# Designing a nanobody against a Blautia helix-turn-helix protein

The target is a helix-turn-helix domain-containing protein from Blautia.

Target sequence: MAKYKAQITEMDIEIIKKMAANDMNVTQTALGLNYHRNTVVYHLEKIERITGHNPYSFYGLVELISKFG

Starting nanobody, numbered sequentially: QVQLVESGGGLVQAGGSLKVSCAASGRTVSDLFLAWFRQAPGKEREFVSGIFRGGRTEYADSVKGRFTISRDNTKNTVSLQMDSLKPEDTAVYYCAAIDPRRRYGGDYVAALYWGQGTQVTVSS

This is the structural model for those sequences.
């Protein structure tokens, strides 16, 4: 649980929360954060690699918000 | 604040059916991401099924084809119809909600809420 916190940055957490706020839509998340879509995808792939949770799935999102939200 | 109350759990024979329901208050269910999770004794909580605000559904592989998630905007409930039940479906079933637009200060903050759970026991 807490073992991932040193590797997950505030930017990663912001992206997780904005994915939830934007119905898991990467394009809308990127627009809302004023990031390029590829930046959001890069961070989501990083999050999945580090935590093992798929941020595109409902289960993954629930686990990520539970841990970092 | 969202409150979630599960109901409909019970004892059922393998191969049988059961429907669990979750009544939400504080927000309309159409504004929430809603999901069912379950936890058997000694095991980690696992995802069962979810429904997005737009109506898209997801299911864990272990329940696909047997379980159906639905919501009723009139009753403000989300339900899980469980058919072809197996002993390995025995667990406490938890309703969960993500409120993606909970406002705090000048920004939106997603919030996660859990119900108390309802016991489902499938006898062989």
């Amino acid at each position: 649980m807490a073992k991932y916190k040193a590797q997950i940055t505030e930017m990663d957490i912001e992206i997780i929360k904005k994915m939830a706020a934007n119905d898991m839509n990467v394009t809308q998340t990127a627009l809302g954060l004023n990031y390029h879509r590829n930046t959001v995808v890069y961070h989501l792939e990083k999050i999945e690699r580090i935590t093992g949770h798929n941020p595109y799935s409902f289960y993954g999102l629930v686990e990520l918000i539970s841990k970092f939200g | 604040q969202v409150q979630l109350v599960e109901s409909g759990g019970g004892l059922v024979q393998a191969g049988g059916s059961l429907k669990v329901s979750c009544a939400a208050s504080g927000r309309t269910v159409s504004d929430l991401f809603l999901a069912w999770f379950r936890q058997a004794p000694g095991k980690e909580r696992e995802f069962v099924s979810g429904i997005f605000r737009g109506g898209r559904t997801e299911y864990a592989d272990s329940v696909k084809g047997r379980f159906t998630i639905s919501r009723d905007n009139t009753k403000n409930t989300v339900s899980l119809q469980m058919d072809s039940l197996k002993p390995e479906d025995t667990a406490v079933y938890y309703c969960a909600a993500i409120d993606p637009r909970r406002r705090y200060g000048g920004d939106y903050v997603a919030a996660l809420y859990w119900g108390q759970g309802t016991q489902v026991t499938v006898s062989s």

All structures and binding effects here are computed predictions, not measurements.

## The binder's CDR loops

Step 1. The starting binder has no reliable pose, so its contacts are unknown. What happens on changing its phenylalanine 33 to tyrosine, proline 100 to valine and arginine 101 to leucine?

Prediction: The design ranks about the same, and its pose stays uncertain.

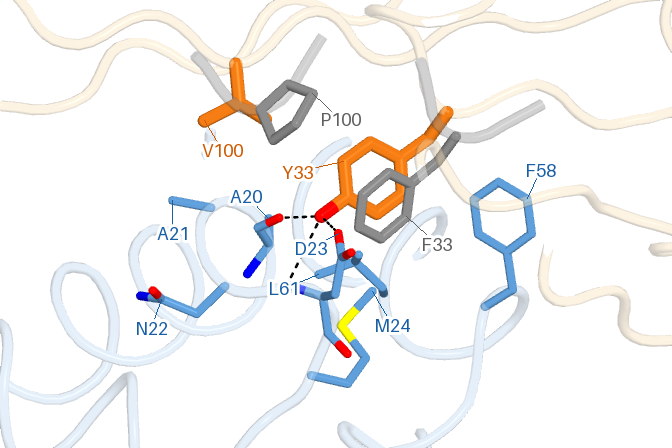
Phenylalanine 33 to tyrosine and proline 100 to valine near target Ala21 and Phe58, with old side chains gray, new ones orange and target residues blue. Throughout, dashed lines are the polar contacts of just the one model drawn; some don't hold up in repeat predictions, and the text doesn't count them.

Step 2. What about changing the starting binder's alanine 35 to threonine, isoleucine 98 to glutamate and proline 100 to serine?

Prediction: This more polar variant ranks lower, with no dependable pose to explain why.

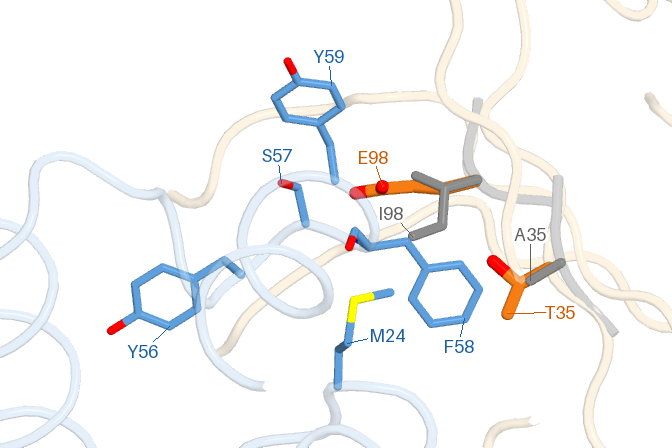
Isoleucine 98 to glutamate and alanine 35 to threonine near target Phe58 and Tyr59, with the old binder overlaid on the new pose.

Step 3. How does the starting binder respond to alanine 35 to lysine, phenylalanine 52 to isoleucine and proline 100 to tyrosine?

Prediction: It ranks worse, and its placement remains unresolved.

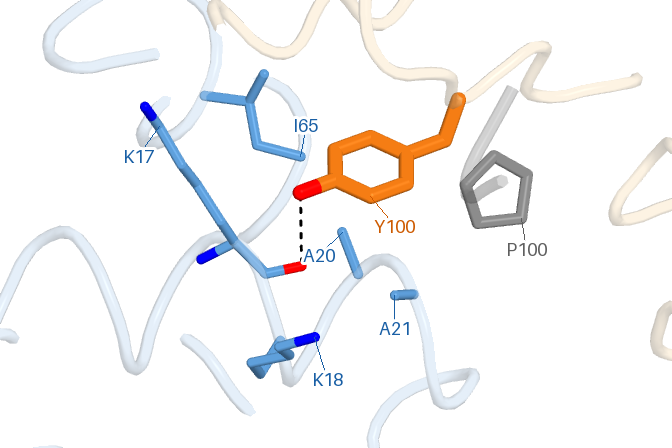
Proline 100 to tyrosine near target Lys17, Ala21 and Ile65.

Step 4. Does changing only leucine 34 to methionine, in CDR1, matter?

Prediction: The ranking holds about level, still without a trustworthy pose.

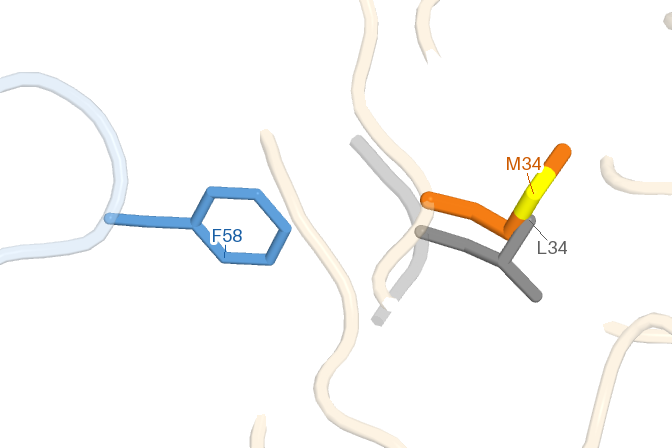
Leucine 34 to methionine near target Phe58.

Step 5. And changing its neighbor, phenylalanine 33 to leucine?

Prediction: The modelled interaction gets much stronger, making this the current lead. A pose emerges with binder Leu33 against target Phe58. A smaller, branched side chain probably fits where an aromatic ring does not.

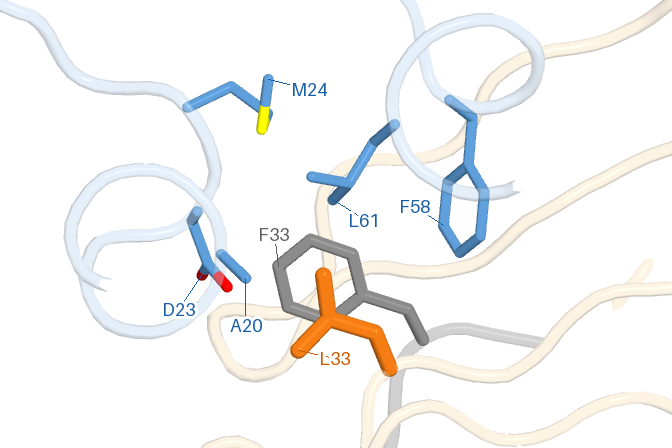
Phenylalanine 33 to leucine near target Met24, Phe58 and Leu61.

Step 6. Binder Leu34 grazes target Phe58, while binder Tyr104 has no lasting contact. What follows from leucine 34 to valine and tyrosine 104 to proline?

Prediction: The rank hardly moves, so the current lead stays. Contacts are unchanged, suggesting both positions are peripheral.

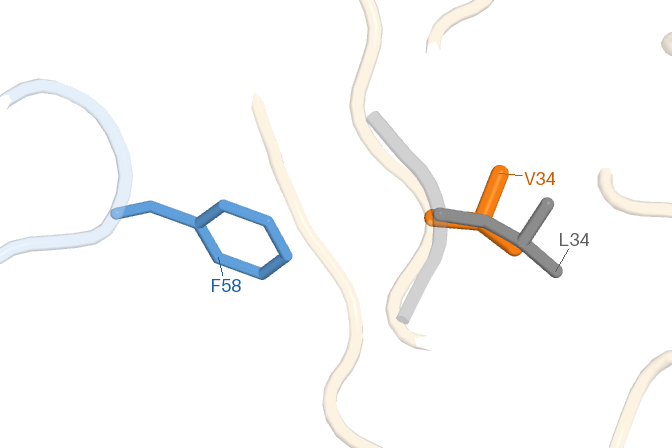
Leucine 34 to valine near target Phe58.

## CDR3 and the target's helices

Step 7. Binder Asp107 has no steady partner, and Ala110 rests on target Lys17 and Ile65. What comes of aspartate 107 to glycine with alanine 110 to valine?

Prediction: The pair ranks higher and joins the current lead. Gly107 brushes target Glu14 and Lys18, while Val110 keeps alanine's partners. Valine may fill that space more fully, though either substitution could be responsible.

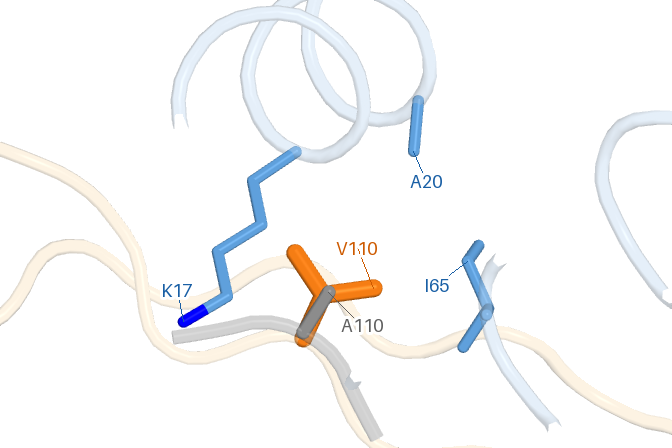
Alanine 110 to valine near target Lys17, Ala20 and Ile65.

Step 8. Binder Phe52 lies against target Asp23, Met24 and Phe58, Ile98 against Leu61 and Val62, and Pro100 against Ala21. What if we change phenylalanine 52 to serine, isoleucine 98 to threonine and proline 100 to alanine?

Prediction: The modelled interaction gets much weaker. Ser52 only hydrogen-bonds to Asp23, Thr98 skims Ala20, Val62 and Ile65, and Ala100 meets Ala20 and Ala21. Lost hydrophobic packing probably outweighs a salt bridge gained between binder Arg45 and target Glu63.

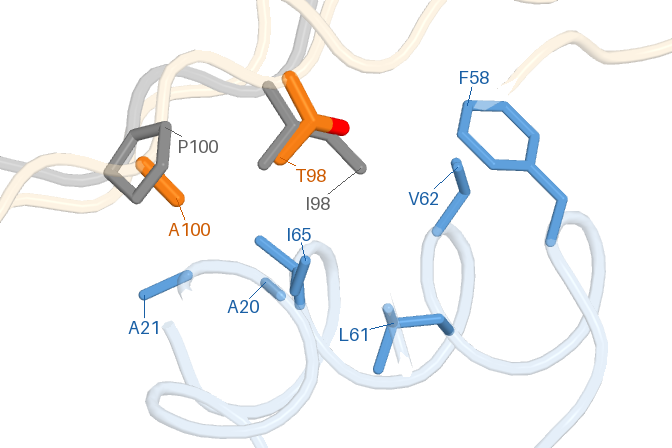
Isoleucine 98 to threonine and proline 100 to alanine near target Ala21, Leu61 and Val62.

Step 9. Binder Phe52 covers target Asp23, Met24 and Phe58, Arg102 lacks a steady contact, and Tyr108 touches target Lys18 and Ala21. How do phenylalanine 52 to tyrosine, arginine 102 to proline and tyrosine 108 to leucine fare?

Prediction: The design ranks better, and all three enter the current lead. Tyr52 keeps the same partners, Pro102 stays off the target, and Leu108 additionally reaches Lys17. Leucine may suit the lysines' hydrocarbon stems, and proline may stiffen CDR3, but their effects are not separated.

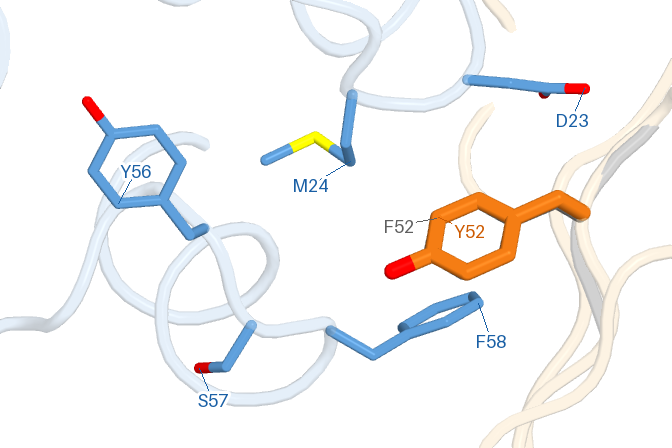
Phenylalanine 52 to tyrosine near target Asp23, Met24 and Phe58.

## CDR2 and the Asp23 loop

Step 10. Binder Arg53 leans on target Ala21 and hydrogen-bonds to its backbone, while its own backbone bonds to target Asp23. What does arginine 53 to tyrosine do?

Prediction: The design ranks far lower. Tyr53 sits against Ala21 and Asp23 and keeps the backbone bond, but its other hydrogen bond moves to Ala20's backbone. Binder Ile98 also loses target Val62. Arginine's flexible reach and positive charge may suit this helix end beside an aspartate.

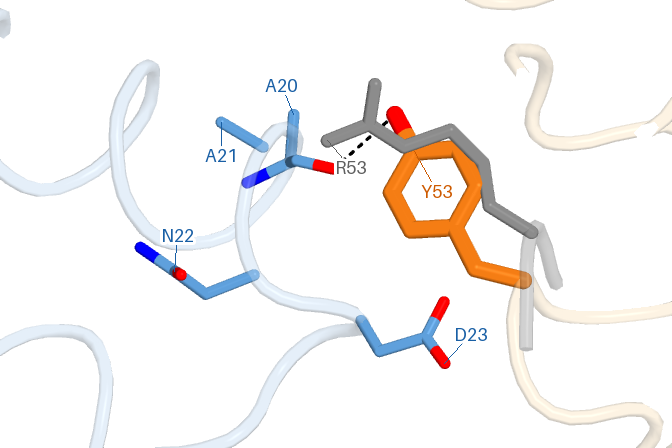
Arginine 53 to tyrosine near target Ala20, Ala21 and Asp23.

Step 11. Binder Tyr52 and Arg53 span target Ala21, Asp23, Met24 and Phe58, while Leu112 contacts target Val62 and Ser66. What results from tyrosine 52 to phenylalanine, arginine 53 to asparagine and leucine 112 to asparagine?

Prediction: A much weaker modelled interaction results. Phe52 retains its partners, but Asn53 only grazes Ala21 and Asp23, and Asn112 only Ser66. Binder Ile98 trades target Leu61 for Ile65. The asparagines seem too short or polar for these sites.

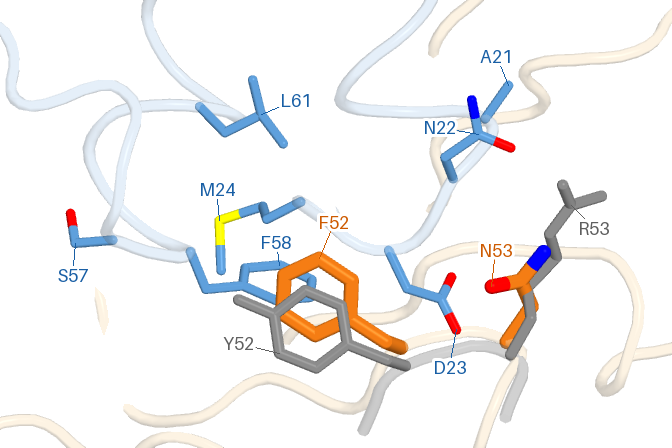
Tyrosine 52 to phenylalanine and arginine 53 to asparagine near target Ala21, Asp23 and Phe58.

Step 12. Binder Tyr52 adjoins the target's Asp23 loop, Val110 meets Lys17 and Ile65, and Leu112 meets Val62 and Ser66. What about tyrosine 52 to phenylalanine, valine 110 to threonine and leucine 112 to phenylalanine?

Prediction: This ranks far worse. Phe52 adds target Leu61 and Phe112 adds Ile65, but Thr110 keeps just a light touch on Ile65. Binder Arg53 and Arg56 lose hydrogen bonds to Asp23, though Arg56 gains Met24, and binder Phe37 loses Val62. Polarity at 110 or bulk at 112 may unseat the binder.

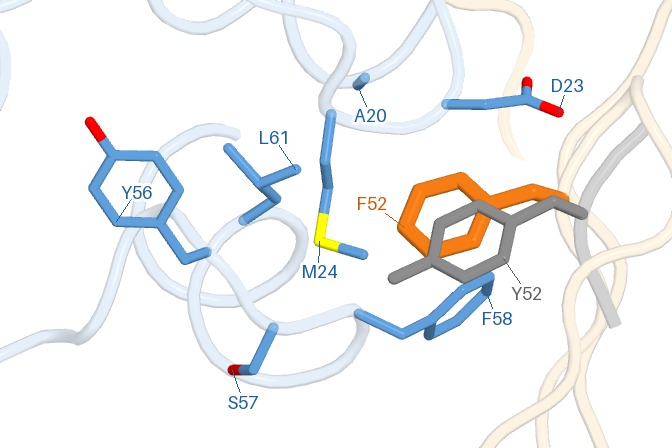
Tyrosine 52 to phenylalanine near target Met24, Phe58 and Leu61.

Step 13. Binder Gly54 hydrogen-bonds through its backbone to target Asp23. What is the effect of glycine 54 to serine?

Prediction: The modelled interaction gets weaker, although Ser54 keeps that bond and adds another to Asp23. The contacts do not explain this; the turn may need glycine's flexibility.

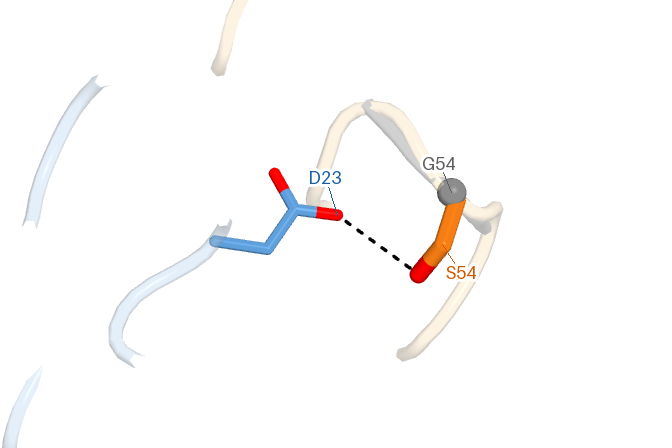
Glycine 54 to serine near target Asp23.

## Around the target's Phe58

Step 14. Binder Leu34 lightly touches target Phe58. How does leucine 34 to arginine compare?

Prediction: It ranks lower. Arg34 still grazes Phe58, but binder Arg53 loses packing against Ala21, Leu112 leaves Ser66, and Ile98 swaps Val62 for Ile65. Since methionine and valine were tolerated, a charge here may disturb the binder's own packing.

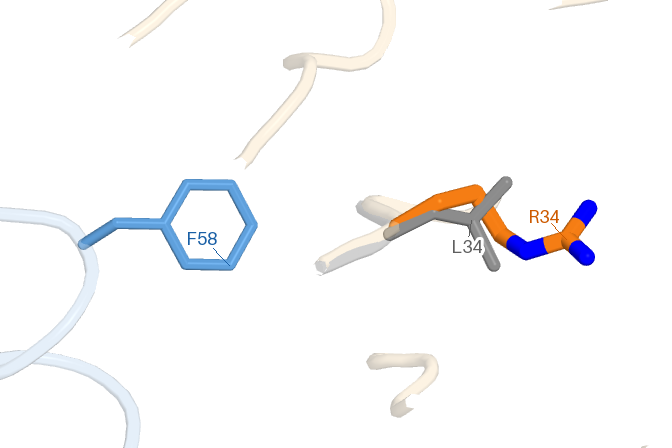
Leucine 34 to arginine near target Phe58.

Step 15. Binder Tyr52 contacts target Asp23, Met24 and Phe58, Pro100 contacts Ala21, and Val110 contacts Lys17 and Ile65. What follows from tyrosine 52 to aspartate, proline 100 to arginine and valine 110 to proline?

Prediction: The modelled interaction weakens sharply. Asp52 and Pro110 have no steady contacts. Arg100 bonds to Ala21's backbone, and both it and binder Arg53 form salt bridges with Asp23, but the backbone bonds from binder Arg53 and Gly54 disappear. Charge pairing apparently cannot replace the lost fit.

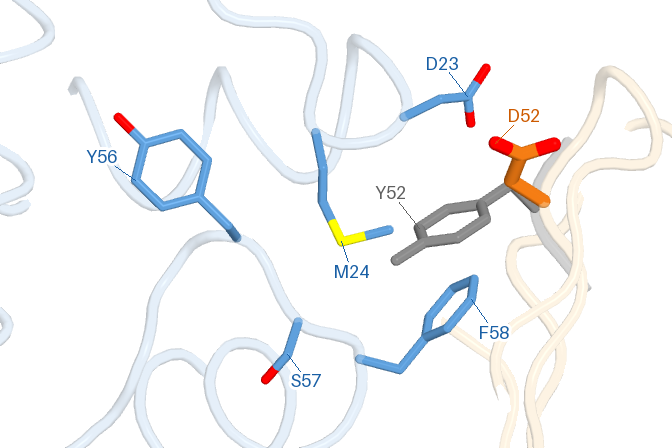
Tyrosine 52 to aspartate near target Asp23, Met24 and Phe58.

Step 16. Binder Tyr52 and Val110 have those same partners, and Leu108 lies along target Lys17, Lys18 and Ala21. What happens with tyrosine 52 to phenylalanine, leucine 108 to phenylalanine and valine 110 to tyrosine?

Prediction: The design ranks much lower. Phe52 loses Asp23 and Phe108 loses Lys17, while Tyr110 adds Ala20 and bonds to the backbones of Lys17 and Ala21. Binder Arg56, Ile98 and Leu112 lose Asp23, Leu61 and Val62 respectively, suggesting the larger rings displace the binder.

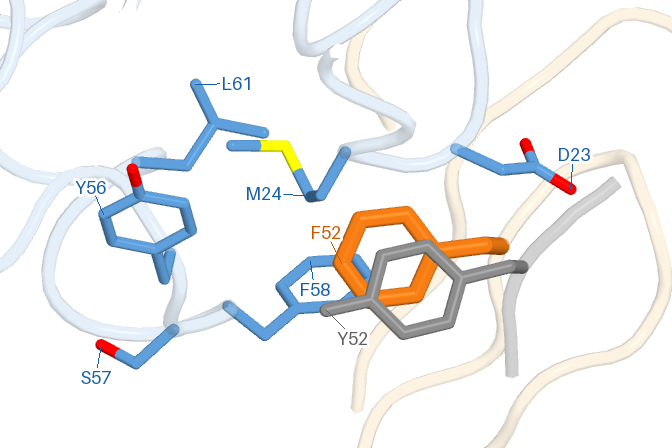
Tyrosine 52 to phenylalanine near target Asp23, Met24 and Phe58.

## What the target wants

The best design comes from step 9, carries the substitutions of steps 5, 7 and 9, and ranks far above the start, with a confidently modelled interface.

Its sequence: QVQLVESGGGLVQAGGSLKVSCAASGRTVSDLLLAWFRQAPGKEREFVSGIYRGGRTEYADSVKGRFTISRDNTKNTVSLQMDSLKPEDTAVYYCAAIDPRPRYGGGLVVALYWGQGTQVTVSS

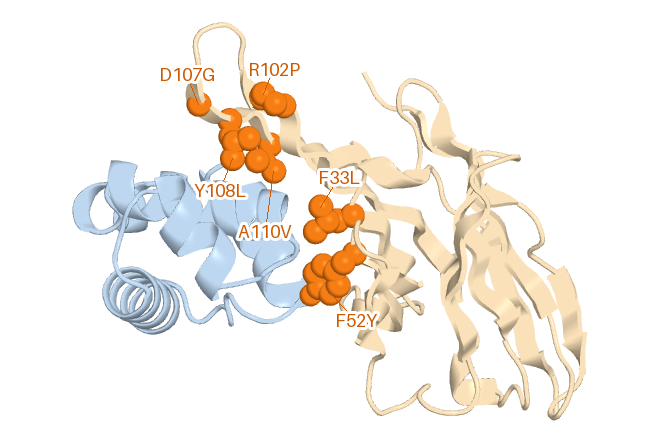
The final complex, with the target pale blue, the binder pale orange and side chains changed from the start as orange spheres.

The predictions favor hydrophobic cover for the target helix from Phe58 to Ser66. Binder Leu33, the clearest single gain, surrounds target Phe58 together with Ala35, Phe47 and an aromatic residue at 52. Binder Phe37, Ile98, Leu112 and Trp114 gather on target Val62, and binder Arg45 pairs with Glu63.

Along target Lys17 to Ala21, they favor compact nonpolar side chains such as binder Pro100, Leu108 and Val110, though the evidence comes from combined substitutions. At target Ala21 and Asp23, they favor keeping binder Arg53 and Gly54, with their backbone hydrogen bonds.

They argue against a ring at binder position 33, a charge at 34 and, less certainly, small polar residues at 52, 98, 110 or 112 and extra bulk at 108, 110 or 112. Added hydrogen bonds or salt bridges do not appear to compensate for disturbed packing.